The target is alpha-amylase type B isozyme from flowering plants (Mesangiospermae), possibly a single domain of it.

Target sequence: MWPFPSDRVMQGYAYILTHPGTPCIFYDHFFDWGLKEEIDRLVSIRTRQGIHSESKLQIIEADADLYLAEIDSKVIVKLGPRYDVGHLIPGGFKVVAHGKDYAVWEKI

Starting nanobody, numbered sequentially along the chain: QVQLQESGGGLVQAGGSLRLSCAASGSISSIAIATWYRQAPGKQREWVATMFASGFTYYASSVEGRFTLSRDNAKNTVYLQMNSLKPEDTAVYYCNLISGKSQYWGQGTQVTVSS

Folding the sequences together gives this model.
């Protein structure tokens, strides 16, 4: 049985791995907390889409229960507990990562 | 029009402390995400710390244990307490606030840590 939900930690990683700036990954989260697969998926998206320090951010929604933003017209990230956001996602994007209170889409 | 003003930077000896402030002028919605970045000359902008509306905070490994993010909701002000400063922390520090559908940047405040 997986010993703990890491919902708030993964929201942090979903933010930093899709946003400009040099991110970091803590050893404990990656190896000890069982988050390796989710973190690896986010790292792969960042690398595949070429997100970097000069990437451009467009905010679609940002309030207490939802942050939704588009990065470089290539990636959309969602953070927060509100899940019914499909109507806010532009056509031509597919979901490629998700978990408790986060999701990431890529442009097809 | 909302503008952000960073303050609290300056020159400090290694091992010292500084407290940076980021204050919004004018009315903004409640802050959804507050982030500090830094950039040394000739380097890419580096993520330092982020706080979500929930209060949950994240720090870069290079500053964890030394820097603390906090905020005063009544003043729409975000603070970065920087302790045990090292010459490697020398950079221009930028505040970024996300509120509503807008992103706001400050002009930056210089932090210089002498050896």
């Amino acid at each position: 049985m997986w010993p703990f939900p890491s919902d708030r930690v993964m929201q942090g990683y979903a933010y930093i791995l899709t946003h400009p700036g040099t991110p970091c990954i803590f050893y404990d989260h990656f190896f000890d907390w069982g988050l390796k697969e989710e973190i690896d998926r986010l790292v792969s998206i960042r690398t595949r889409q070429g997100i970097h320090s000069e990437s451009k951010l467009q905010i679609i929604e940002a309030d207490a229960d939802l942050y939704l933003a588009e990065i470089d017209s290539k990636v959309i990230v969602k953070l927060g507990p509100r899940y019914d956001v499909g109507h806010l996602i532009p056509g031509g994007f597919k979901v490629v990562a998700h978990g408790k209170d986060y999701a990431v889409w890529e442009k097809i | 029009q909302v503008q952000l003003q960073e303050s609290g930077g300056g020159l400090v000896q290694a091992g010292g402390s500084l407290r940076l402030s980021c204050a919004a002028s004018g009315s903004i919605s409640s802050i959804a995400i507050a982030t500090w970045y830094r950039q040394a000359p000739g380097k890419q902008r580096e993520w330092v710390a982020t706080m979500f509306a929930s209060g949950f905070t994240y720090y870069a490994s290079s500053v964890e244990g030394r820097f603390t993010l906090s905020r005063d909701n009544a003043k729409n002000t975000v603070y970065l307490q920087m302790n045990s400063l090292k010459p490697e922390d020398t950079a221009v520090y930028y505040c970024n606030l996300i509120s509503g559908k807008s992103q706001y940047w400050g002009q930056g405040t210089q932090v210089t840590v002498s050896s």

None of these binders has been made or assayed, so every structure and outcome is a prediction.

The first candidate changes phenylalanine 52 to asparagine and serine 54 to tyrosine, both in CDR2, and computed binding goes down. In the parent sequence, Phe52 rests against the target's Tyr15 and Leu79, while Ser54 only grazes its Arg8. The candidate has no reliable pose, but a small amide plausibly suits that hydrophobic patch poorly.

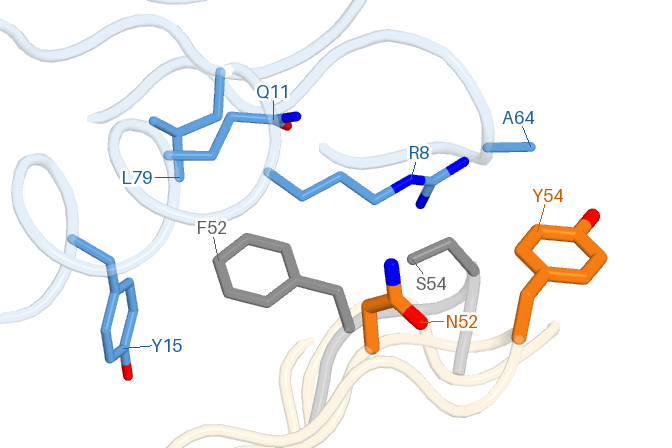
Phenylalanine 52 to asparagine and serine 54 to tyrosine, overlaid on the parent's pose near target Arg8, Tyr15 and Leu79, with old side chains gray, new ones orange and target residues blue. Here and below, any dashes link polar atoms that lie close in one sampled model; only those that persist from model to model count as bonds in the text.

Changing tyrosine 58 to phenylalanine in CDR2 and isoleucine 98 to glutamate in CDR3 is predicted to impair binding. Tyr58 lies along the target's Arg8, Val9 and Gly12 and hydrogen-bonds to the Arg8 backbone; Ile98 meets its Ile59 and Tyr67. The new pose is uncertain, and either the missing hydroxyl or a charge beside nonpolar groups could be responsible.

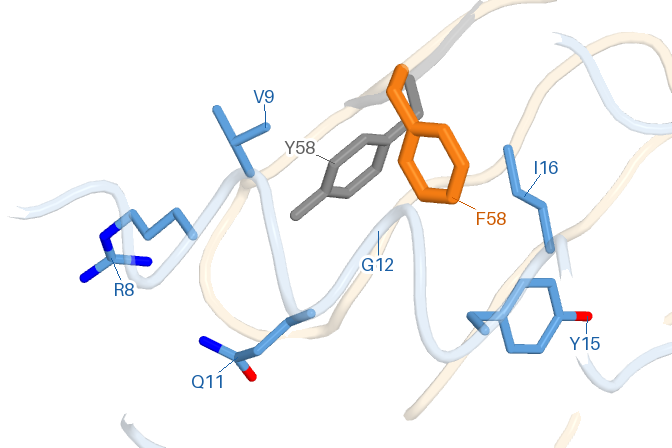
Tyrosine 58 to phenylalanine, overlaid on the parent's pose near target Arg8, Val9 and Gly12.

With tyrosine 58 to tryptophan and CDR3's lysine 101 to phenylalanine, computed binding is essentially unchanged. Trp58 gives up the hydrogen bond but spreads over the target's Gly12, Tyr13, Ile16, Phe26 and His29, and Phe101 leans on its Ile60, which lysine only brushed. Added packing may offset the lost bond. The parent sequence stays.

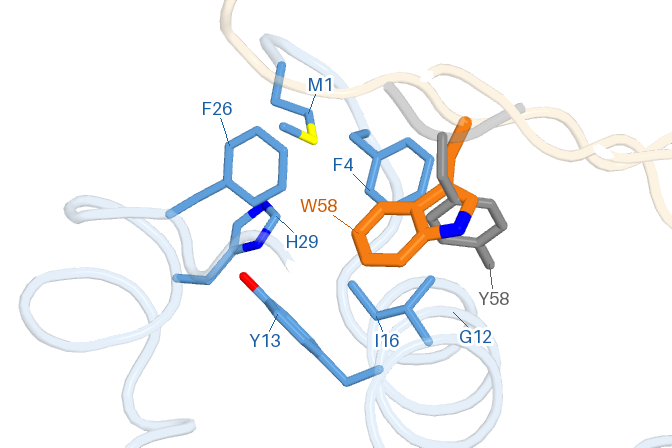
Tyrosine 58 to tryptophan, near target Gly12, Tyr13, Ile16, Phe26 and His29.

The pairing of tyrosine 58 to glycine with lysine 101 to leucine underperforms in silico. No dependable pose emerges, though glycine offers nothing to replace the ring that covered the target's helix at Gly12.

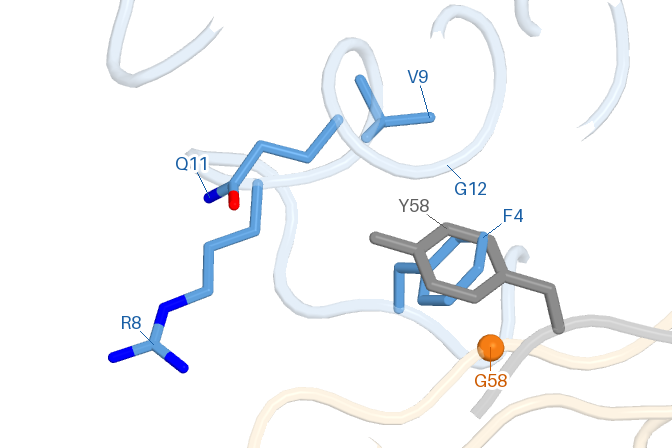
Tyrosine 58 to glycine, near target Arg8, Val9 and Gly12.

Isoleucine 33 to methionine in CDR1, together with serine 54 to tryptophan, is predicted to stabilize the complex greatly. Met33 keeps isoleucine's contacts with the target's Tyr15 and Tyr67. Trp54 reaches far beyond serine, hydrogen-bonding to the target's Gln11 and settling against Asp65, Leu66, Tyr67, Leu79, Gly80 and Pro81. The binder's Thr50 and Tyr58 also gain hydrogen bonds, to target Tyr15 and Gln11 respectively. An indole supplies both a broad surface and a hydrogen-bond donor, which plausibly suits this site, although the changes arrive together. This candidate becomes the parent sequence.

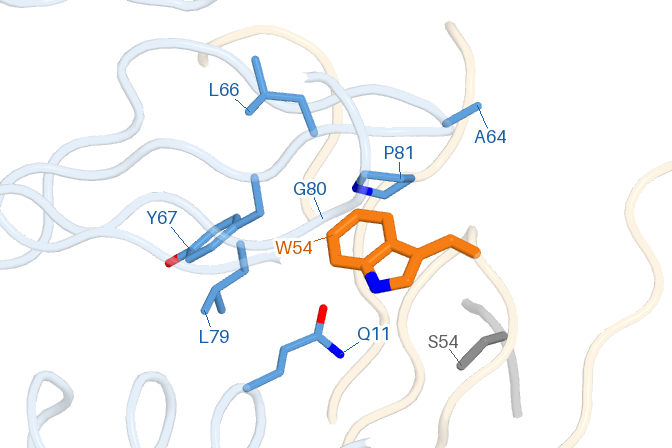
Serine 54 to tryptophan, near target Gln11, Leu66, Tyr67, Leu79 and Pro81.

When tryptophan 54 to isoleucine accompanies serine 102 to threonine in CDR3, computed binding goes down sharply, and the pose is unresolved. Ser102 has no lasting target contact, so suspicion falls on position 54, where isoleucine can neither span the same surface nor bond to the target's Gln11.

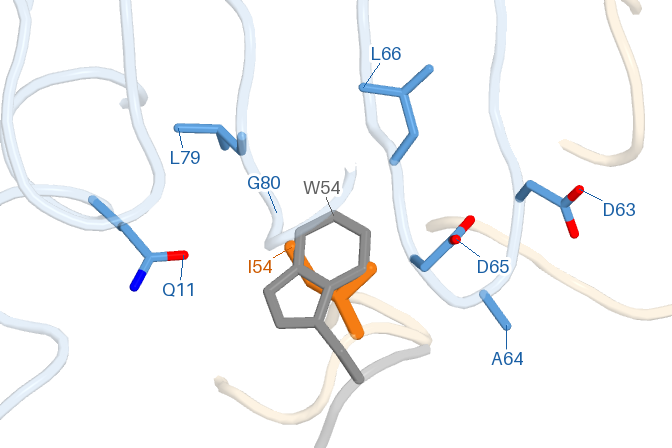
Tryptophan 54 to isoleucine, near target Gln11, Leu66 and Leu79.

For tyrosine 59 to leucine in CDR2 and isoleucine 98 to arginine, the predicted effect is negative. Position 59 goes from no lasting contact to skimming the target's Phe26. Arg98 retains the target's Ile59 but loses Tyr67, and the binder's Tyr58 loses its hydrogen bonds, suggesting a disturbance beyond the changed sites.

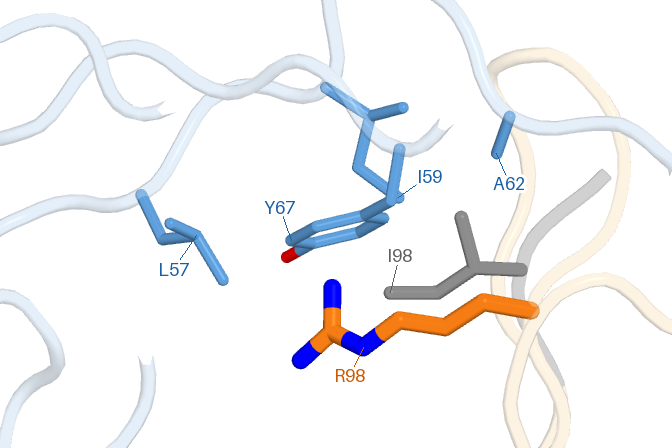
Isoleucine 98 to arginine, near target Ile59 and Tyr67.

A candidate with phenylalanine 56 to methionine and tyrosine 59 to glutamate, both in CDR2, outperforms in silico. Met56 lies against the target's Arg8 as phenylalanine did. Glu59 forms a backbone hydrogen bond to the target's Trp2, and the binder's framework Glu64 now engages target Met1. The gain may come from securing the target's N-terminal loop, rather than from the added charge itself. Both changes enter the parent sequence.

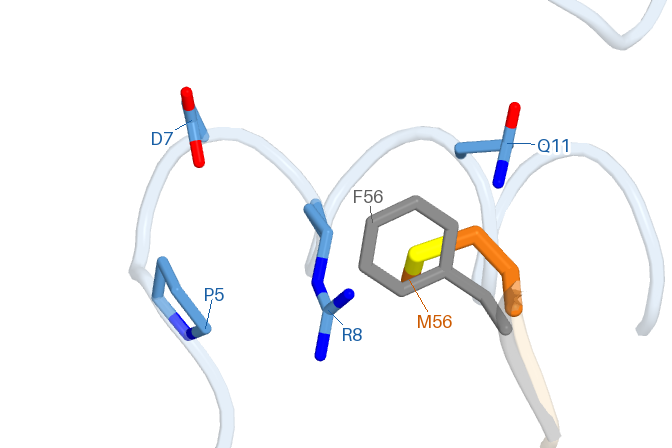
Phenylalanine 56 to methionine, near target Arg8 and Gln11.

Isoleucine 98 to methionine plus glycine 100 to tyrosine, both in CDR3, is predicted to destabilize the complex severely. Gly100 makes a backbone-to-backbone hydrogen bond with the target's Ala62. A bulky ring might obstruct that close approach, but without a trustworthy pose this remains conjecture.

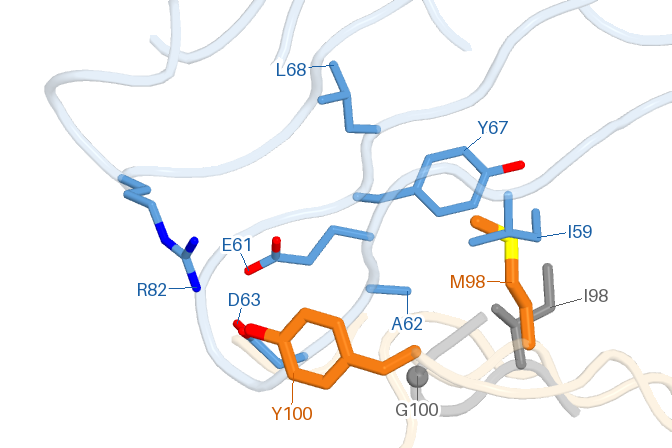
Glycine 100 to tyrosine and isoleucine 98 to methionine, overlaid on the parent's pose near target Ile59, Ala62 and Tyr67.

Tyrosine 58 to leucine with isoleucine 98 to threonine is predicted to impair binding. By now Tyr58 touches the target's Trp2, Phe4 and Gly12 and bonds to Arg8 and Gln11. Leucine, lacking a polar group, touches only Gly12 and Tyr15. The smaller Thr98 loses the target's Tyr67, and Glu59's bond to target Trp2 disappears.

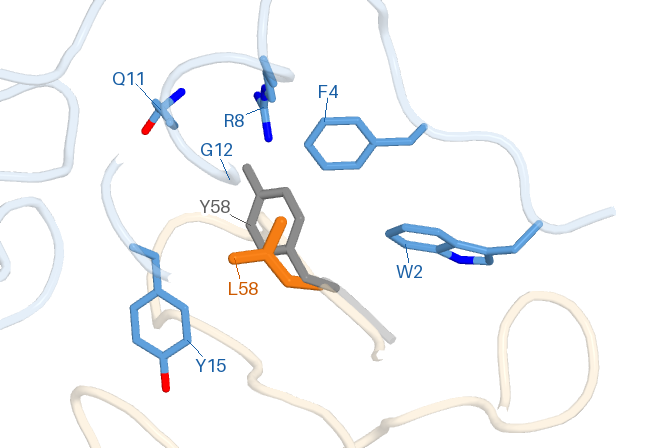
Tyrosine 58 to leucine, near target Trp2, Phe4, Gly12 and Tyr15.

Combining CDR2's alanine 53 to proline with tyrosine 58 to alanine has a strongly negative predicted effect. Pro53 adds the target's Asp63 to an existing Ala64 contact, but Ala58 hardly reaches its Arg8 and Gly12. The binder shifts, and Thr50 loses its bond to target Tyr15, as might happen when an anchoring ring is removed.

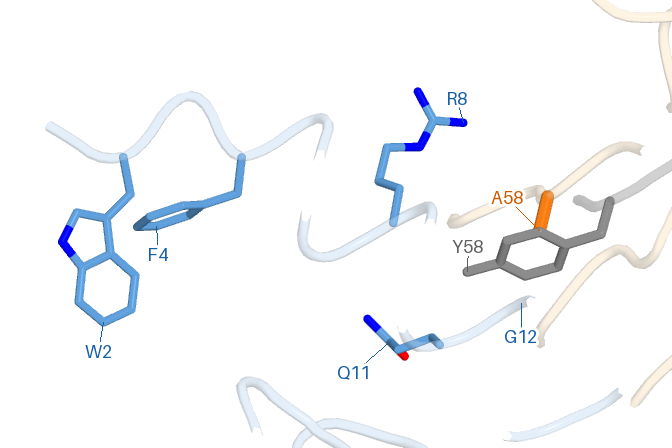
Tyrosine 58 to alanine, near target Arg8, Gln11 and Gly12.

With threonine 50 to valine in CDR2 and tyrosine 58 to phenylalanine, computed binding goes down. Each change removes a hydroxyl while preserving shape. Val50 still touches the target's Tyr15 but cannot bond to it, and Phe58 moves toward its Ile16 and Phe26, leaving Arg8 and Gln11. Hydrogen bonds to the target's N-terminal loop also lapse. The hydroxyls may help position the binder.

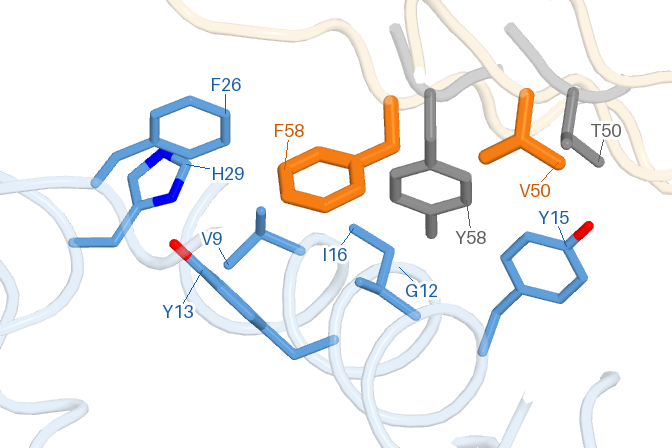
Tyrosine 58 to phenylalanine and threonine 50 to valine, near target Gly12, Tyr15, Ile16 and Phe26.

Tyrosine 58 to aspartate alongside isoleucine 98 to glutamate underperforms by a wide margin in silico. No pose can be assigned reliably. Both changes put carboxylates where the parent covers nonpolar surface, and shielding them from water is probably costly.

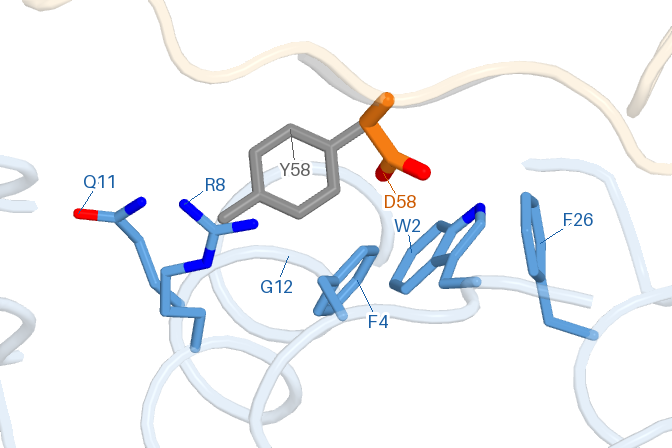
Tyrosine 58 to aspartate, overlaid on the parent's pose near target Trp2, Phe4, Arg8 and Gly12.

Pairing tyrosine 58 to aspartate with glycine 100 to isoleucine is predicted to impair binding heavily, again leaving the pose uncertain. Besides the loss of the ring, a branched side chain at 100 could strain the backbone pairing with the target's Ala62.

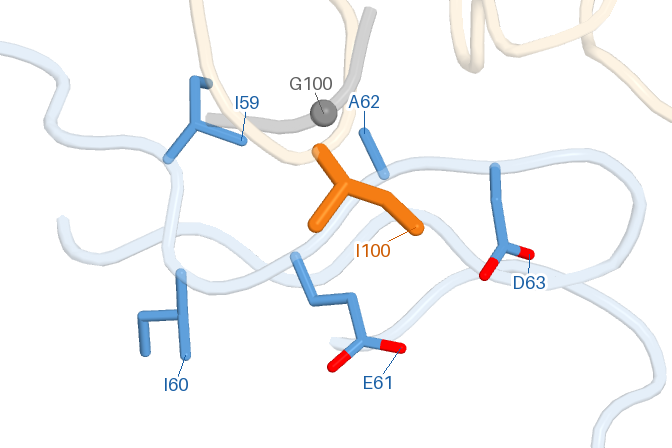
Glycine 100 to isoleucine, overlaid on the parent's pose near target Glu61, Ala62 and Asp63.

After phenylalanine 52 to methionine and isoleucine 98 to leucine, computed binding goes down steeply. Met52 keeps the target's Tyr15 and Tyr67 but loses Leu79, while Leu98 keeps its partners and adds target Ala62. Tyr58 also loses its bond to target Arg8. These modest differences do not fully explain so large a drop.

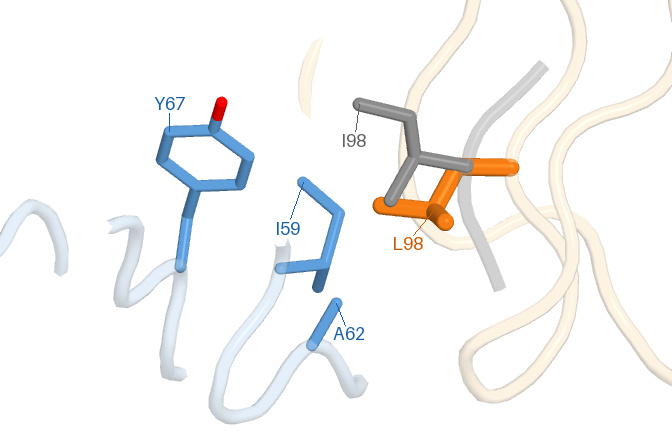
Isoleucine 98 to leucine, near target Ile59, Ala62 and Tyr67.

Methionine 56 to serine with glutamine 103 to valine in CDR3 is predicted to destabilize the complex. Ser56 trades packing against the target's Arg8 for hydrogen bonds to Arg8 and Gln11, and Val103 meets its Ile59 more closely than glutamine did. Polar groups already bond to water, so the new bonds may not repay the lost packing.

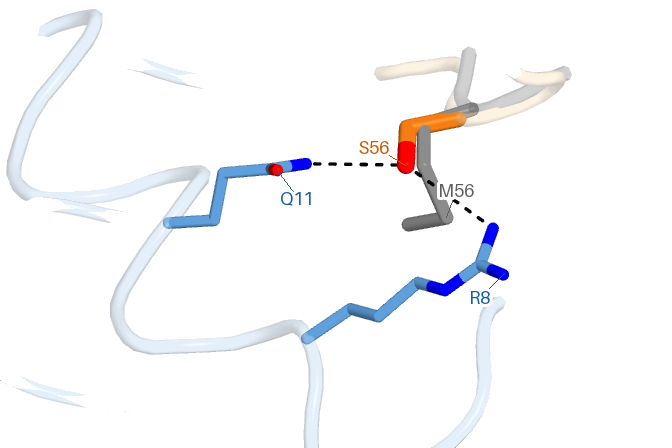
Methionine 56 to serine, near target Arg8 and Gln11.

Glutamate 59 to tryptophan with glutamine 103 to serine is predicted to improve binding. Trp59 preserves the backbone bond to the target's Trp2 and adds packing against Trp2, Pro3 and Phe4, a ring-rich stretch well suited to an indole. Ser103 gives up only glancing contacts, so the new packing is the likelier explanation. Both changes join the parent sequence.

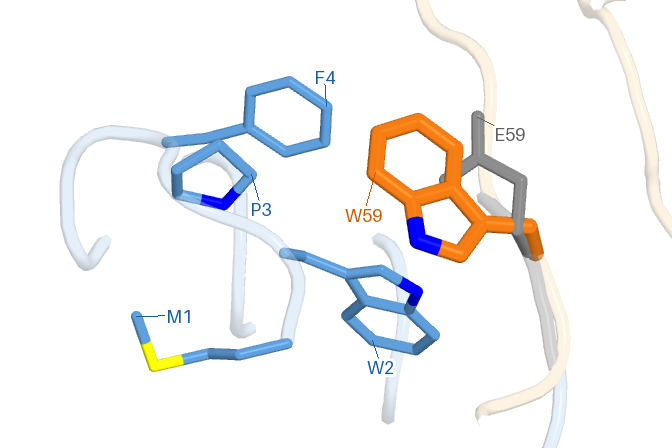
Glutamate 59 to tryptophan, near target Trp2, Pro3 and Phe4.

For threonine 50 to aspartate and tyrosine 58 to threonine, the predicted effect is strongly negative. Asp50 still bonds to the target's Tyr15, but brings a charge against its ring. Thr58 touches its Phe4 and Tyr15 without tyrosine's hydrogen bonds, and the binder's Trp59 and framework Trp47 lose interactions too. A short hydroxyl side chain seems unable to replace the long aromatic one.

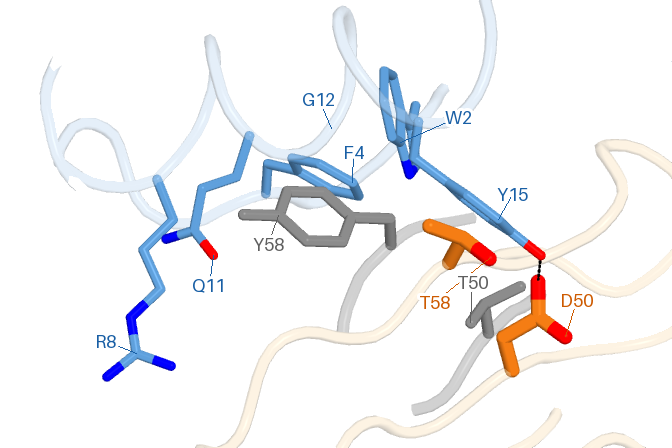
Tyrosine 58 to threonine and threonine 50 to aspartate, near target Phe4, Arg8, Gln11 and Tyr15.

The best design overall carries Met33, Trp54, Met56, Trp59 and Ser103. It far outperforms the starting nanobody in silico, and its interface is confidently predicted.

Final sequence: QVQLQESGGGLVQAGGSLRLSCAASGSISSIAMATWYRQAPGKQREWVATMFAWGMTYWASSVEGRFTLSRDNAKNTVYLQMNSLKPEDTAVYYCNLISGKSSYWGQGTQVTVSS

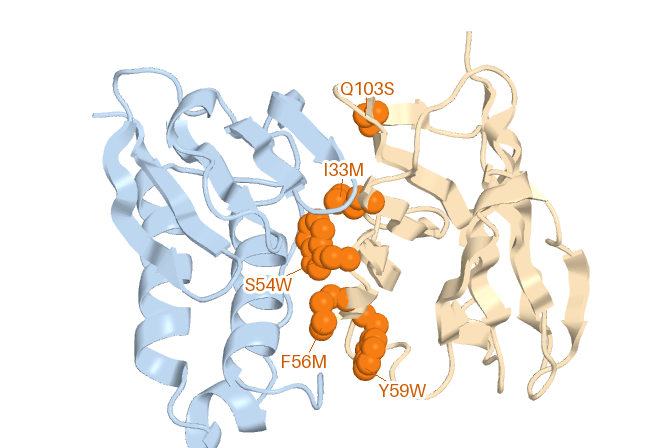
The final complex, with the target pale blue, the binder pale orange and side chains that differ from the start as orange spheres.

Since every candidate carries paired changes, preferences at individual positions are inferences. The predictions favor an interface carried by aromatic residues in CDR2: Trp54 between the target's Gln11 and Leu79, Tyr58 bonding to its Arg8 and Gln11, and Trp59 against its N-terminal loop. Around the target's Tyr15, they favor Phe52, Met33 and the hydroxyl of Thr50, with Met56 covering target Arg8 nearby. In CDR3 they favor Ile98 against target Ile59, and Gly100 for backbone pairing with target Ala62. They disfavor shrinking positions 52, 54 or 58, removing the hydroxyls at 50 and 58 together, adding charge at 50, 58 or 98, and adding bulk at 100.